Nanobody design against a Leuconostoc DUF3781 protein

An arginine near the end of the target chain is the most distinctive residue of this site, with a long, positively charged side chain that can donate several hydrogen bonds at once. It belongs to a DUF3781 domain-containing protein from Leuconostoc, possibly represented here by just one domain. The binder was a nanobody, numbered sequentially rather than by an antibody scheme. All structures and binding effects described here were inferred by computation, and none was observed experimentally.

Target sequence: MTHELLKVIQSRVCYTDSVYQRVNKKLSRDMSPAQIEALVQRVLNNELTSILCQGKNYYIEDKIEDVVLTINRNNYRLITINKLQRTTK

Starting nanobody: QVQLQESGGGLVQAGGSLRLSCKASGITFSDLSTTWYRQAPGKERELVALINRDGATYTVDSVKGRFTISRDNVQNTVYLEMNNLKPEDTAVYYCNADRFLLGLDYWGQGTQVTVSS

The two are predicted to dock like this:
């Protein structure tokens, strides 16, 4: 079931101009729009990705890429990408 | 209350095998994703293997075919079976368990693995 939902999101995800700057700020990186879109596709194509639908958004966690995507479930806009939070050892 | 306890580390010759255990108390592994990390001196901690709540597994390319992660829900224990060990596998190995999107995770104390040539 998770695989089918991720494939739908993968085919429909879209981007606003402002999201690229937001993602770079959140991740402390300097990626091009193409690199950000490639990261999103890698996360959505990862078989081990976890997804939660809560409120207006999908939250998609990828422990390998160390990120969480936030995607609006109604219009499939990428809202943000955050670093995966872990407690300090 | 919640504790993760690693065991099974030690000194082994190259080509040898070890099985690491991560036993949980105060929480049930069947509801968690569990990750083995390792950290060698002077290096950043790296992910080694992962088992998610539904039992799907991942291992990094450098240990693929040599290491296997598994979970025993009756014993509430996650294992890392390590075969054909190499000196570059020498590190402190940590288990980490987390609940998805709660921002909470748990670490064990670590167990040393030393592989001599």
């Amino acid at each position: 079931m998770t695989h089918e939902l991720l494939k739908v999101i993968q085919s429909r995800v879209c981007y606003t101009d402002s999201v690229y700057q937001r993602v770079n700020k959140k991740l402390s990186r300097d990626m091009s729009p193409a690199q950000i879109e490639a990261l999103v596709q890698r996360v959505l194509n990862n078989e081990l990705t976890s997804i939660l639908c809560q409120g207006k958004n999908y939250y998609i966690e990828d422990k390998i890429e160390d990120v969480v995507l936030t995607i609006n479930r109604n219009n499939y806009r990428l809202i943000t990408i955050n670093k995966l939070q872990r407690t300090t050892k | 209350q919640v504790q993760l306890q690693e065991s099974g580390g030690g000194l082994v010759q190259a080509g040898g095998s070890l099985r690491l255990s991560c036993k949980a108390s105060g929480i049930t592994f069947s509801d968690l994703s569990t990750t083995w990390y390792r950290q060698a001196p002077g290096k950043e901690r790296e992910l080694v293997a992962l088992i998610n709540r539904d039992g799907a597994t991942y291992t990094v390319d450098s240990v693929k075919g040599r290491f296997t992660i598994s979970r025993d829900n009756v014993q509430n224990t996650v294992y890392l079976e390590m075969n054909n060990l190499k000196p570059e596998d020498t590190a402190v190995y940590y288990c980490n368990a987390d609940r998805f999107l709660l921002g909470l995770d748990y670490w064990g104390q670590g167990t040393q693995v030393t592989v001599s040539s």

At the start, the nanobody's CDR3 loop lay against target strands carrying L52, Y59 and E61. CDR2 covered target L48 and I64, CDR1 reached K63, and CDR3 and framework residues met the tail from the arginine, R86, to K89. Each mutant was made from, and compared with, the best design so far, called the reference.

Mutant 1. The replacement was A to V at position 56 in CDR2, where alanine only grazed target L48. The mutant came out level in the prediction and was not kept. Valine rested against target E47 and L48, but binder N96 lost its hydrogen bond to target R86, perhaps offsetting the extra contact.

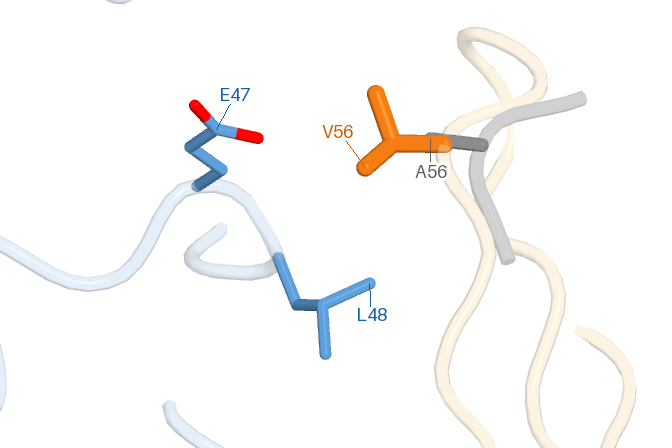
A to V at position 56 near target E47 and L48, with the old side chain gray, the new one orange and target residues blue. Only one of the repeated predictions is pictured each time, with dashes for its possible hydrogen bonds; the discussion ignores those that don't recur across predictions.

Mutant 2. Two CDR3 residues changed: F to T at position 100 and D to S at position 105. F100 had lain across target S50, I51, L52 and E61, while D105 hydrogen-bonded to T87. By the score, the mutant was about equal to the reference, which stayed. Its placement on the target was too uncertain to explain why.

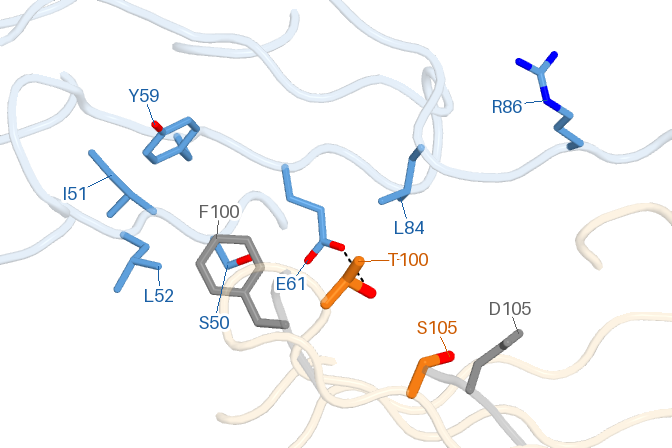
F to T at position 100 and D to S at position 105, with target residues including L52, E61 and R86.

Mutant 3. This combined S to Y at position 33 in CDR1 with N to K at position 96 in CDR3. The old residues hydrogen-bonded to target K63 and R86, respectively. The result was a poorer predicted binder, with no reliable docking arrangement. Lysine may have been repelled by R86, or tyrosine may have been too bulky, but the two effects could not be separated.

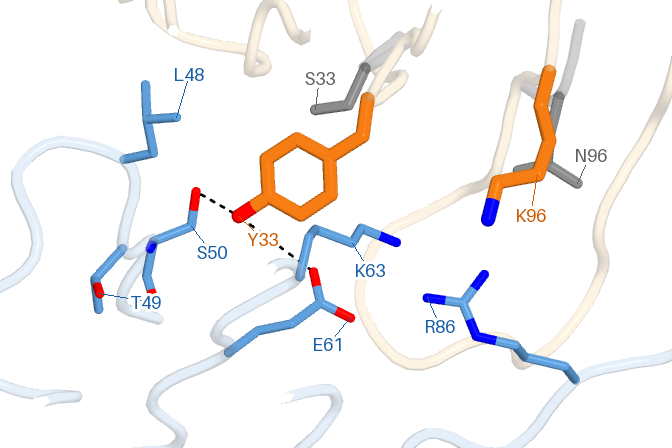
S to Y at position 33 and N to K at position 96, with target residues including K63 and R86.

Mutant 4. The replacement was D to E at position 98 in CDR3. Aspartate formed a salt bridge with target K63 while sitting near the like charge of E61. This mutant came out behind in the prediction, and its position was uncertain. Since the charge was preserved, glutamate's extra length may have fitted poorly in this particular background.

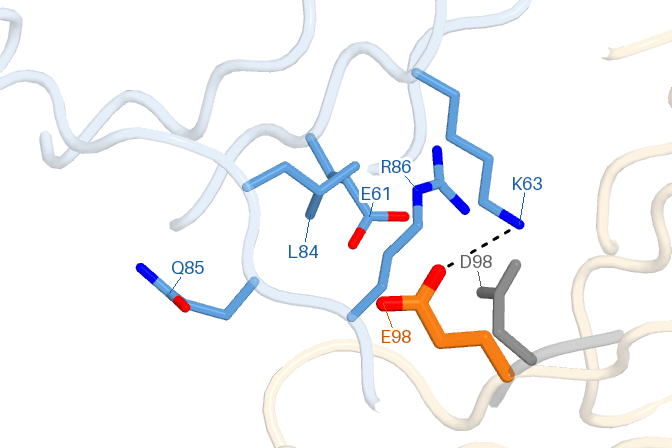
D to E at position 98, with target residues including E61, K63 and R86.

Mutant 5. S to A at position 33 accompanied G to V at position 103 in CDR3. Serine had hydrogen-bonded to target K63, and glycine had no consistent partner. The prediction hardly changed, so the reference stood. Alanine merely brushed K63, valine found no lasting contact, and binder F100 and L101 lost some strand packing. The serine's bond therefore seemed dispensable.

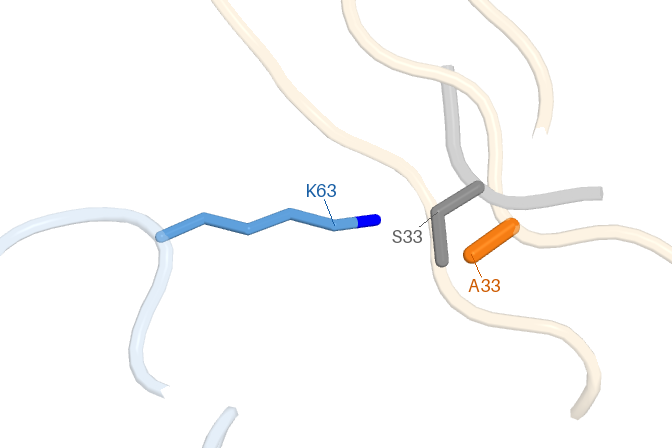
S to A at position 33, with target K63.

Mutant 6. The replacement was G to R at position 103, where glycine made no regular contact. The mutant was a comparable predicted binder and was set aside. Arginine also found no stable partner. The backbone of binder L101 gained a hydrogen bond to target E61, and binder L102 met target L84 and R86, apparently without net benefit.

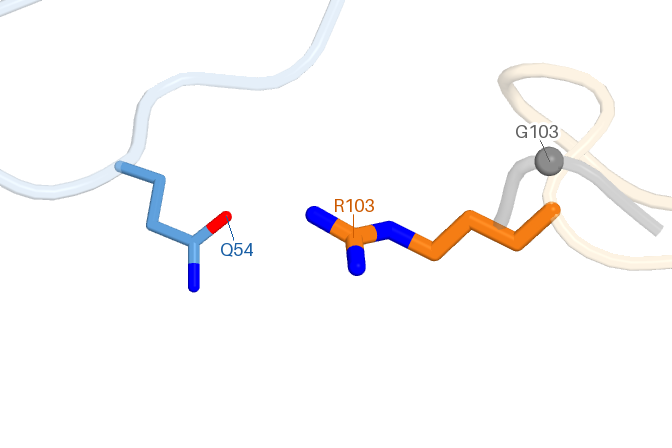
G to R at position 103, with target Q54.

Mutant 7. D to S at position 105 was tested alone. Aspartate had rested against target T87 and hydrogen-bonded to both its side chain and backbone. The mutant was inferior by the score and could not be placed reliably. Shorter, neutral serine might not sustain those bonds, although its lack of cost alongside T100 in mutant 2 suggested that context mattered.

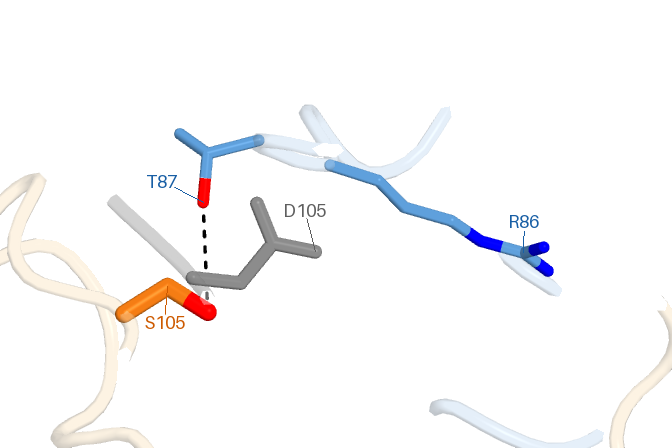
D to S at position 105, with target R86 and T87.

Mutant 8. The replacement was N to L at position 96, where asparagine hydrogen-bonded to target R86. The prediction put it roughly even with the reference, which was retained. Leucine made no persistent contact, and hydrogen bonds from binder S33 to target K63 and binder D105 to target T87 disappeared. These individual bonds seemed to count for little here.

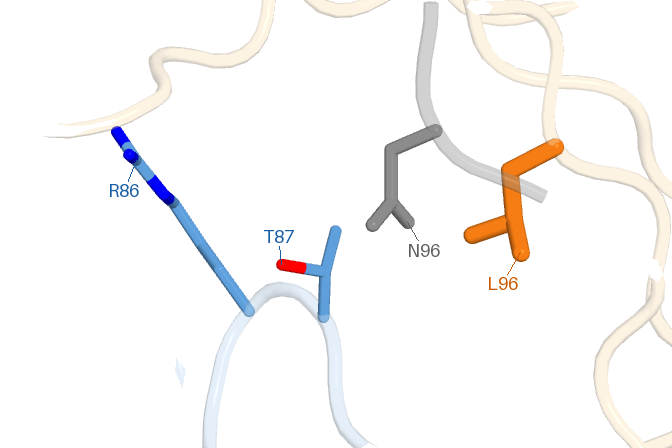
N to L at position 96, with target R86 and T87.

Mutant 9. F to T at position 100 was paired with D to N at position 105, changing the residues that met the target's S50 to L52 stretch and T87. The mutant was neither superior nor inferior by the score and was not adopted. T100 touched target L84, N105 had no steady partner, and binder Y37 and W107 lost contacts with the tail. Binder L101 and L102 gained strand contacts, possibly compensating.

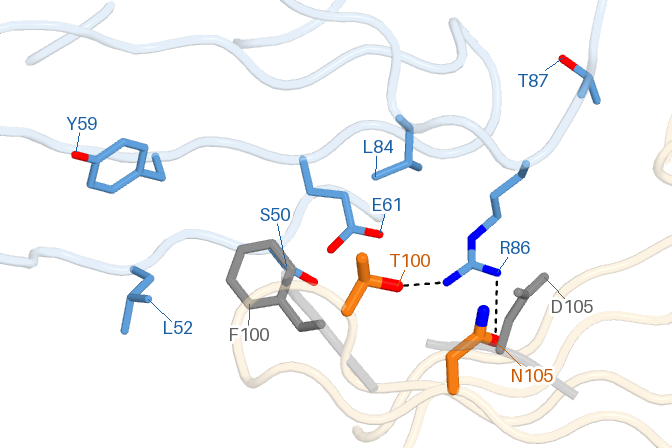
F to T at position 100 and D to N at position 105, with target residues including L52, L84 and T87.

Mutant 10. The only replacement was F to T at position 100, whose ring had covered target S50, I51, L52 and E61. The prediction was about even, leaving the reference in place. Threonine hydrogen-bonded to E61, and binder L101 gained packing against S50 and E61. The neighboring leucine probably took over part of the ring's job.

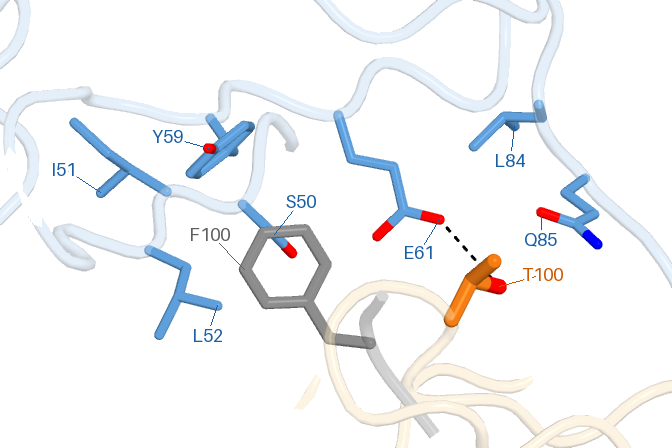
F to T at position 100, with target residues including S50, I51, L52 and E61.

Mutant 11. CDR3 received F to Y at position 100, L to P at position 101 and D to E at position 105. F100 and L101 had shared target L52, L101 also touched Y59 and V68, and D105 held T87. Together the replacements gave a poorer predicted binder with an unresolved placement. Proline may have distorted the loop, though no replacement could be blamed individually.

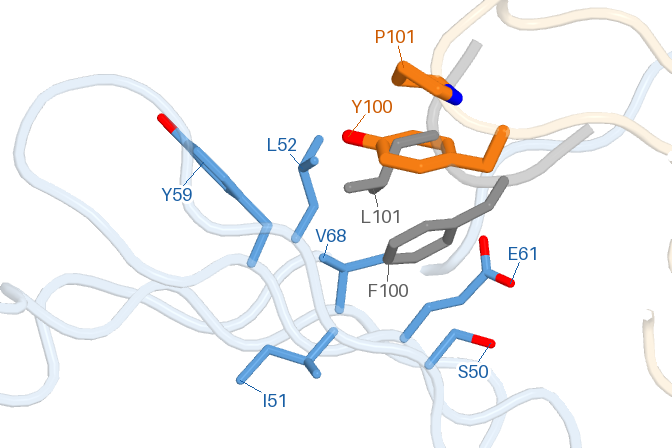
F to Y at position 100 and L to P at position 101, laid onto the earlier design's pose, with target residues including L52, Y59 and V68.

Mutant 12. This joined L to K at position 50 in CDR2 with D to G at position 105. Leucine had leaned on target L48, and aspartate had bonded to T87. The mutant fell behind in the prediction, with no dependable binding geometry. A positive charge beside target L48 and K63 was plausibly unfavorable, but losing the aspartate could also have been responsible.

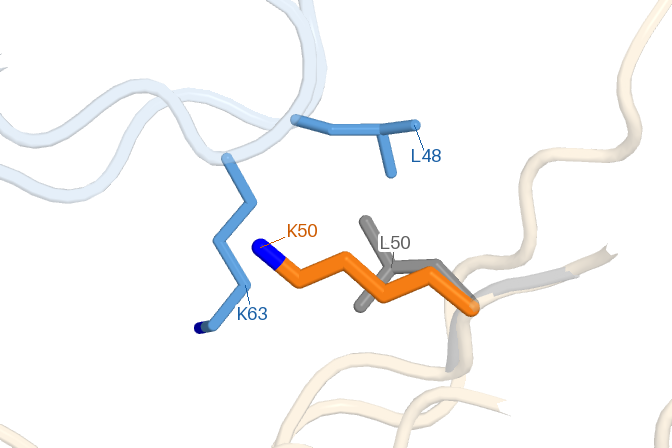
L to K at position 50, laid onto the earlier design's pose, with target L48 and K63.

Mutant 13. The replacements were S to N at position 33 and Y to W at position 58 in CDR2. Serine had bonded to target K63, while tyrosine lay against L48 and I64. The pair proved inferior by the score, and the complex was uncertain. Both side chains grew, so either might have crowded the interface.

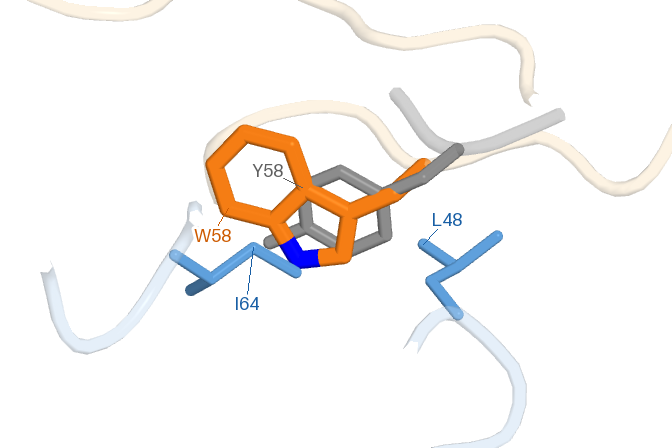
Y to W at position 58, with target L48 and I64.

Mutant 14. The replacement was L to F at position 32 in CDR1, where leucine had no sustained contact. This was a better predicted binder and became the reference. Phenylalanine made no steady contact either, but the nanobody shifted on the target. Binder L47 met target K63, and binder D105 formed a salt bridge with R86. Contacts from binder Y37, F100 and L101 to target R86, I51 and V68, respectively, were lost. The benefit was probably indirect, perhaps through altered loop packing.

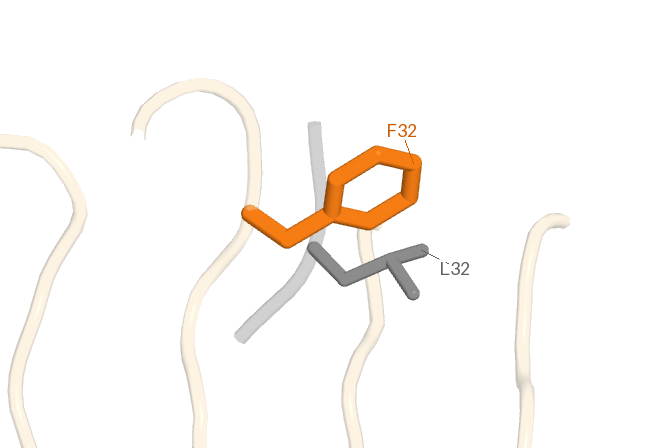
L to F at position 32, with no target residue close enough to be drawn.

Mutant 15. S to D at position 33 came with L to A at position 101. In the new reference, serine only skimmed target K63, and leucine rested on L52. The mutant came out far ahead in the prediction, and both replacements were carried forward. D33 formed a salt bridge with K63 and a hydrogen bond to target S50, while A101 lightly touched I51 and L52. Binder L50, D98 and F100 gained packing against target K63, R86 and I51, respectively. Charge pairing and a smaller loop residue may both have improved the fit, but neither was tested alone.

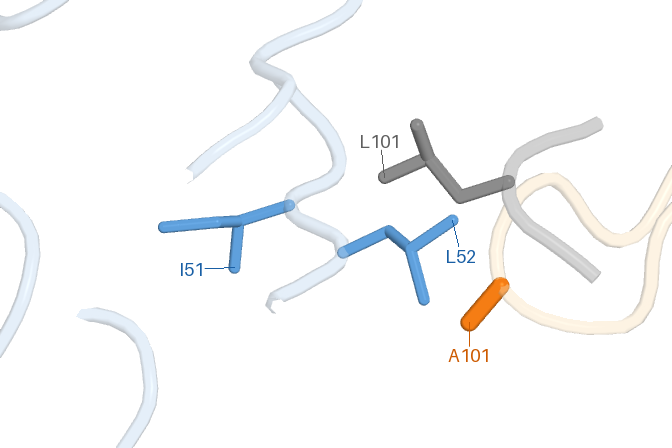
L to A at position 101, with the old binder laid onto the new pose and target I51 and L52 drawn.

Mutant 16. The replacements were T to I at position 28 in CDR1 and A to S at position 101. Threonine had no regular partner, and alanine grazed target I51 and L52. The score was much the same, so neither was kept. Isoleucine remained unengaged and serine made the same light contacts, suggesting that either small residue suited position 101.

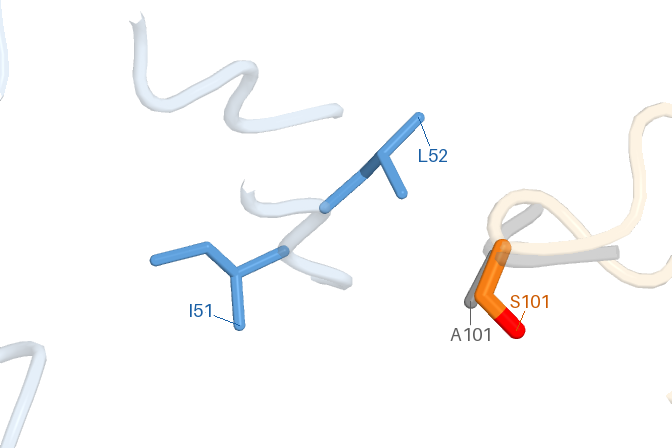
A to S at position 101, with target I51 and L52.

Mutant 17. This combined A to V at position 56, D to E at position 98 and G to R at position 103. Alanine had brushed target L48, aspartate had paired with K63 and R86, and glycine had no steady partner. The combination was superior by the score and became the reference. V56 lay against target E47 and L48, E98 bridged to K63 and packed along it, and R103 rested on L52 while hydrogen-bonding to Q54. Singly, in the starting design, these replacements had been neutral or, for E98, unfavorable. Their value presumably depended on one another or on the intervening changes.

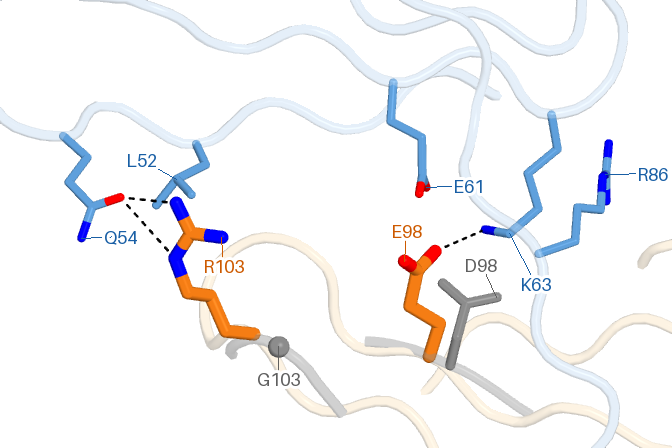
D to E at position 98 and G to R at position 103, with target L52, Q54, E61, K63 and R86.

Mutant 18. L to I at position 50 accompanied R to N at position 99 in CDR3. Leucine had touched target L48 and K63, whereas arginine had no lasting contact. The mutant came out ahead in the prediction and took over as the reference. Isoleucine kept only the L48 contact, and asparagine gained none, so the contacts did not explain the improvement. Removing a positive charge near a basic site may have helped.

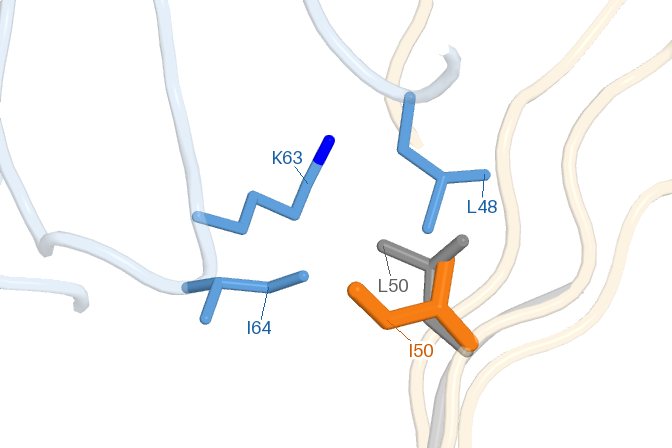
L to I at position 50, with target L48, K63 and I64.

Mutant 19. The replacement was E to Y at position 98. Glutamate now formed salt bridges with both target K63 and R86, despite nearby E61. The mutant was a far poorer predicted binder and was discarded. Tyrosine lay against E61 and K63 but could form neither bridge, the likely main cost. Binder F100 and R103 also lost packing against target I51 and L52, respectively, and a regained bridge from binder D33 to K63 did not compensate.

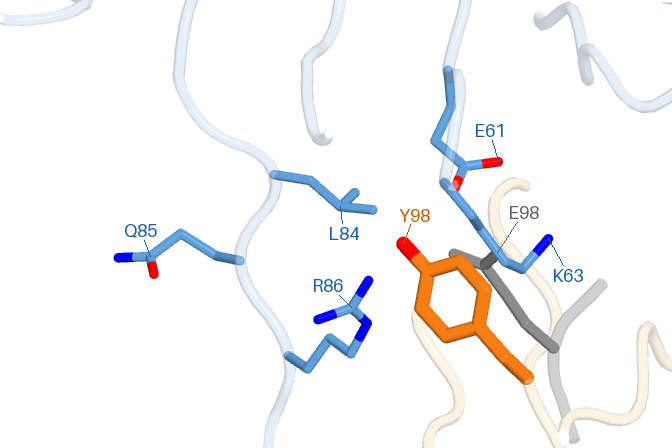
E to Y at position 98, with target residues including E61, K63 and R86.

The best design overall was mutant 18, a far better predicted binder than the start, with a confidently modelled interface. It carried the replacements F32, D33, I50, V56, E98, N99, A101 and R103.

Final nanobody: QVQLQESGGGLVQAGGSLRLSCKASGITFSDFDTTWYRQAPGKERELVAIINRDGVTYTVDSVKGRFTISRDNVQNTVYLEMNNLKPEDTAVYYCNAENFALRLDYWGQGTQVTVSS

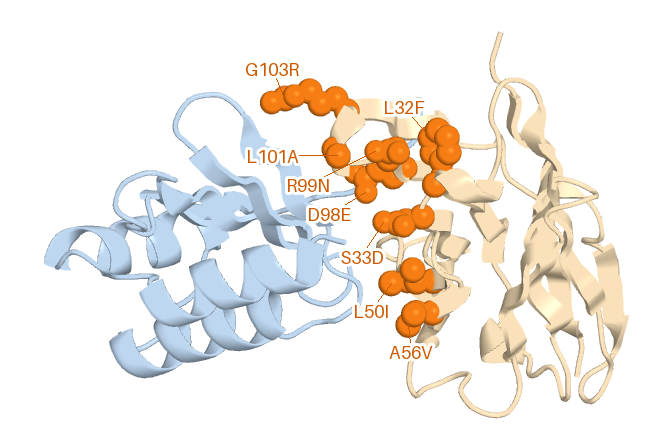
The final complex, with the target pale blue, the binder pale orange and side chains that differ from the start as orange spheres.

For this target, the predictions favored acidic side chains facing K63 and R86. Binder position 98 gave the clearest evidence: an acid there paired with both, and the preferred length seemed to depend on its surroundings. Binder D105 added another bridge to R86, supported by hydrogen bonds from Y37 and N96, while W107 covered the tail. Binder D33 hydrogen-bonded to target S50, though its bridge to K63 came and went.

Around these charges, the predictions favored nonpolar cover for target L48 and I64, supplied by binder I50, V56 and Y58. On the strands, the best design placed F100 against target L52 and Y59, a small residue at 101, and R103 within reach of Q54, although threonine at 100 had been tolerated earlier. Phenylalanine at binder position 32 was favored without steady target contact. The predictions argued most strongly against exchanging the acid at 98 for tyrosine, and against serine at 105 on its own. Lysine at 50 or 96, tyrosine or asparagine at 33, tryptophan at 58 and proline at 101 warrant more tentative caution, since each appeared only within an unfavorable combination.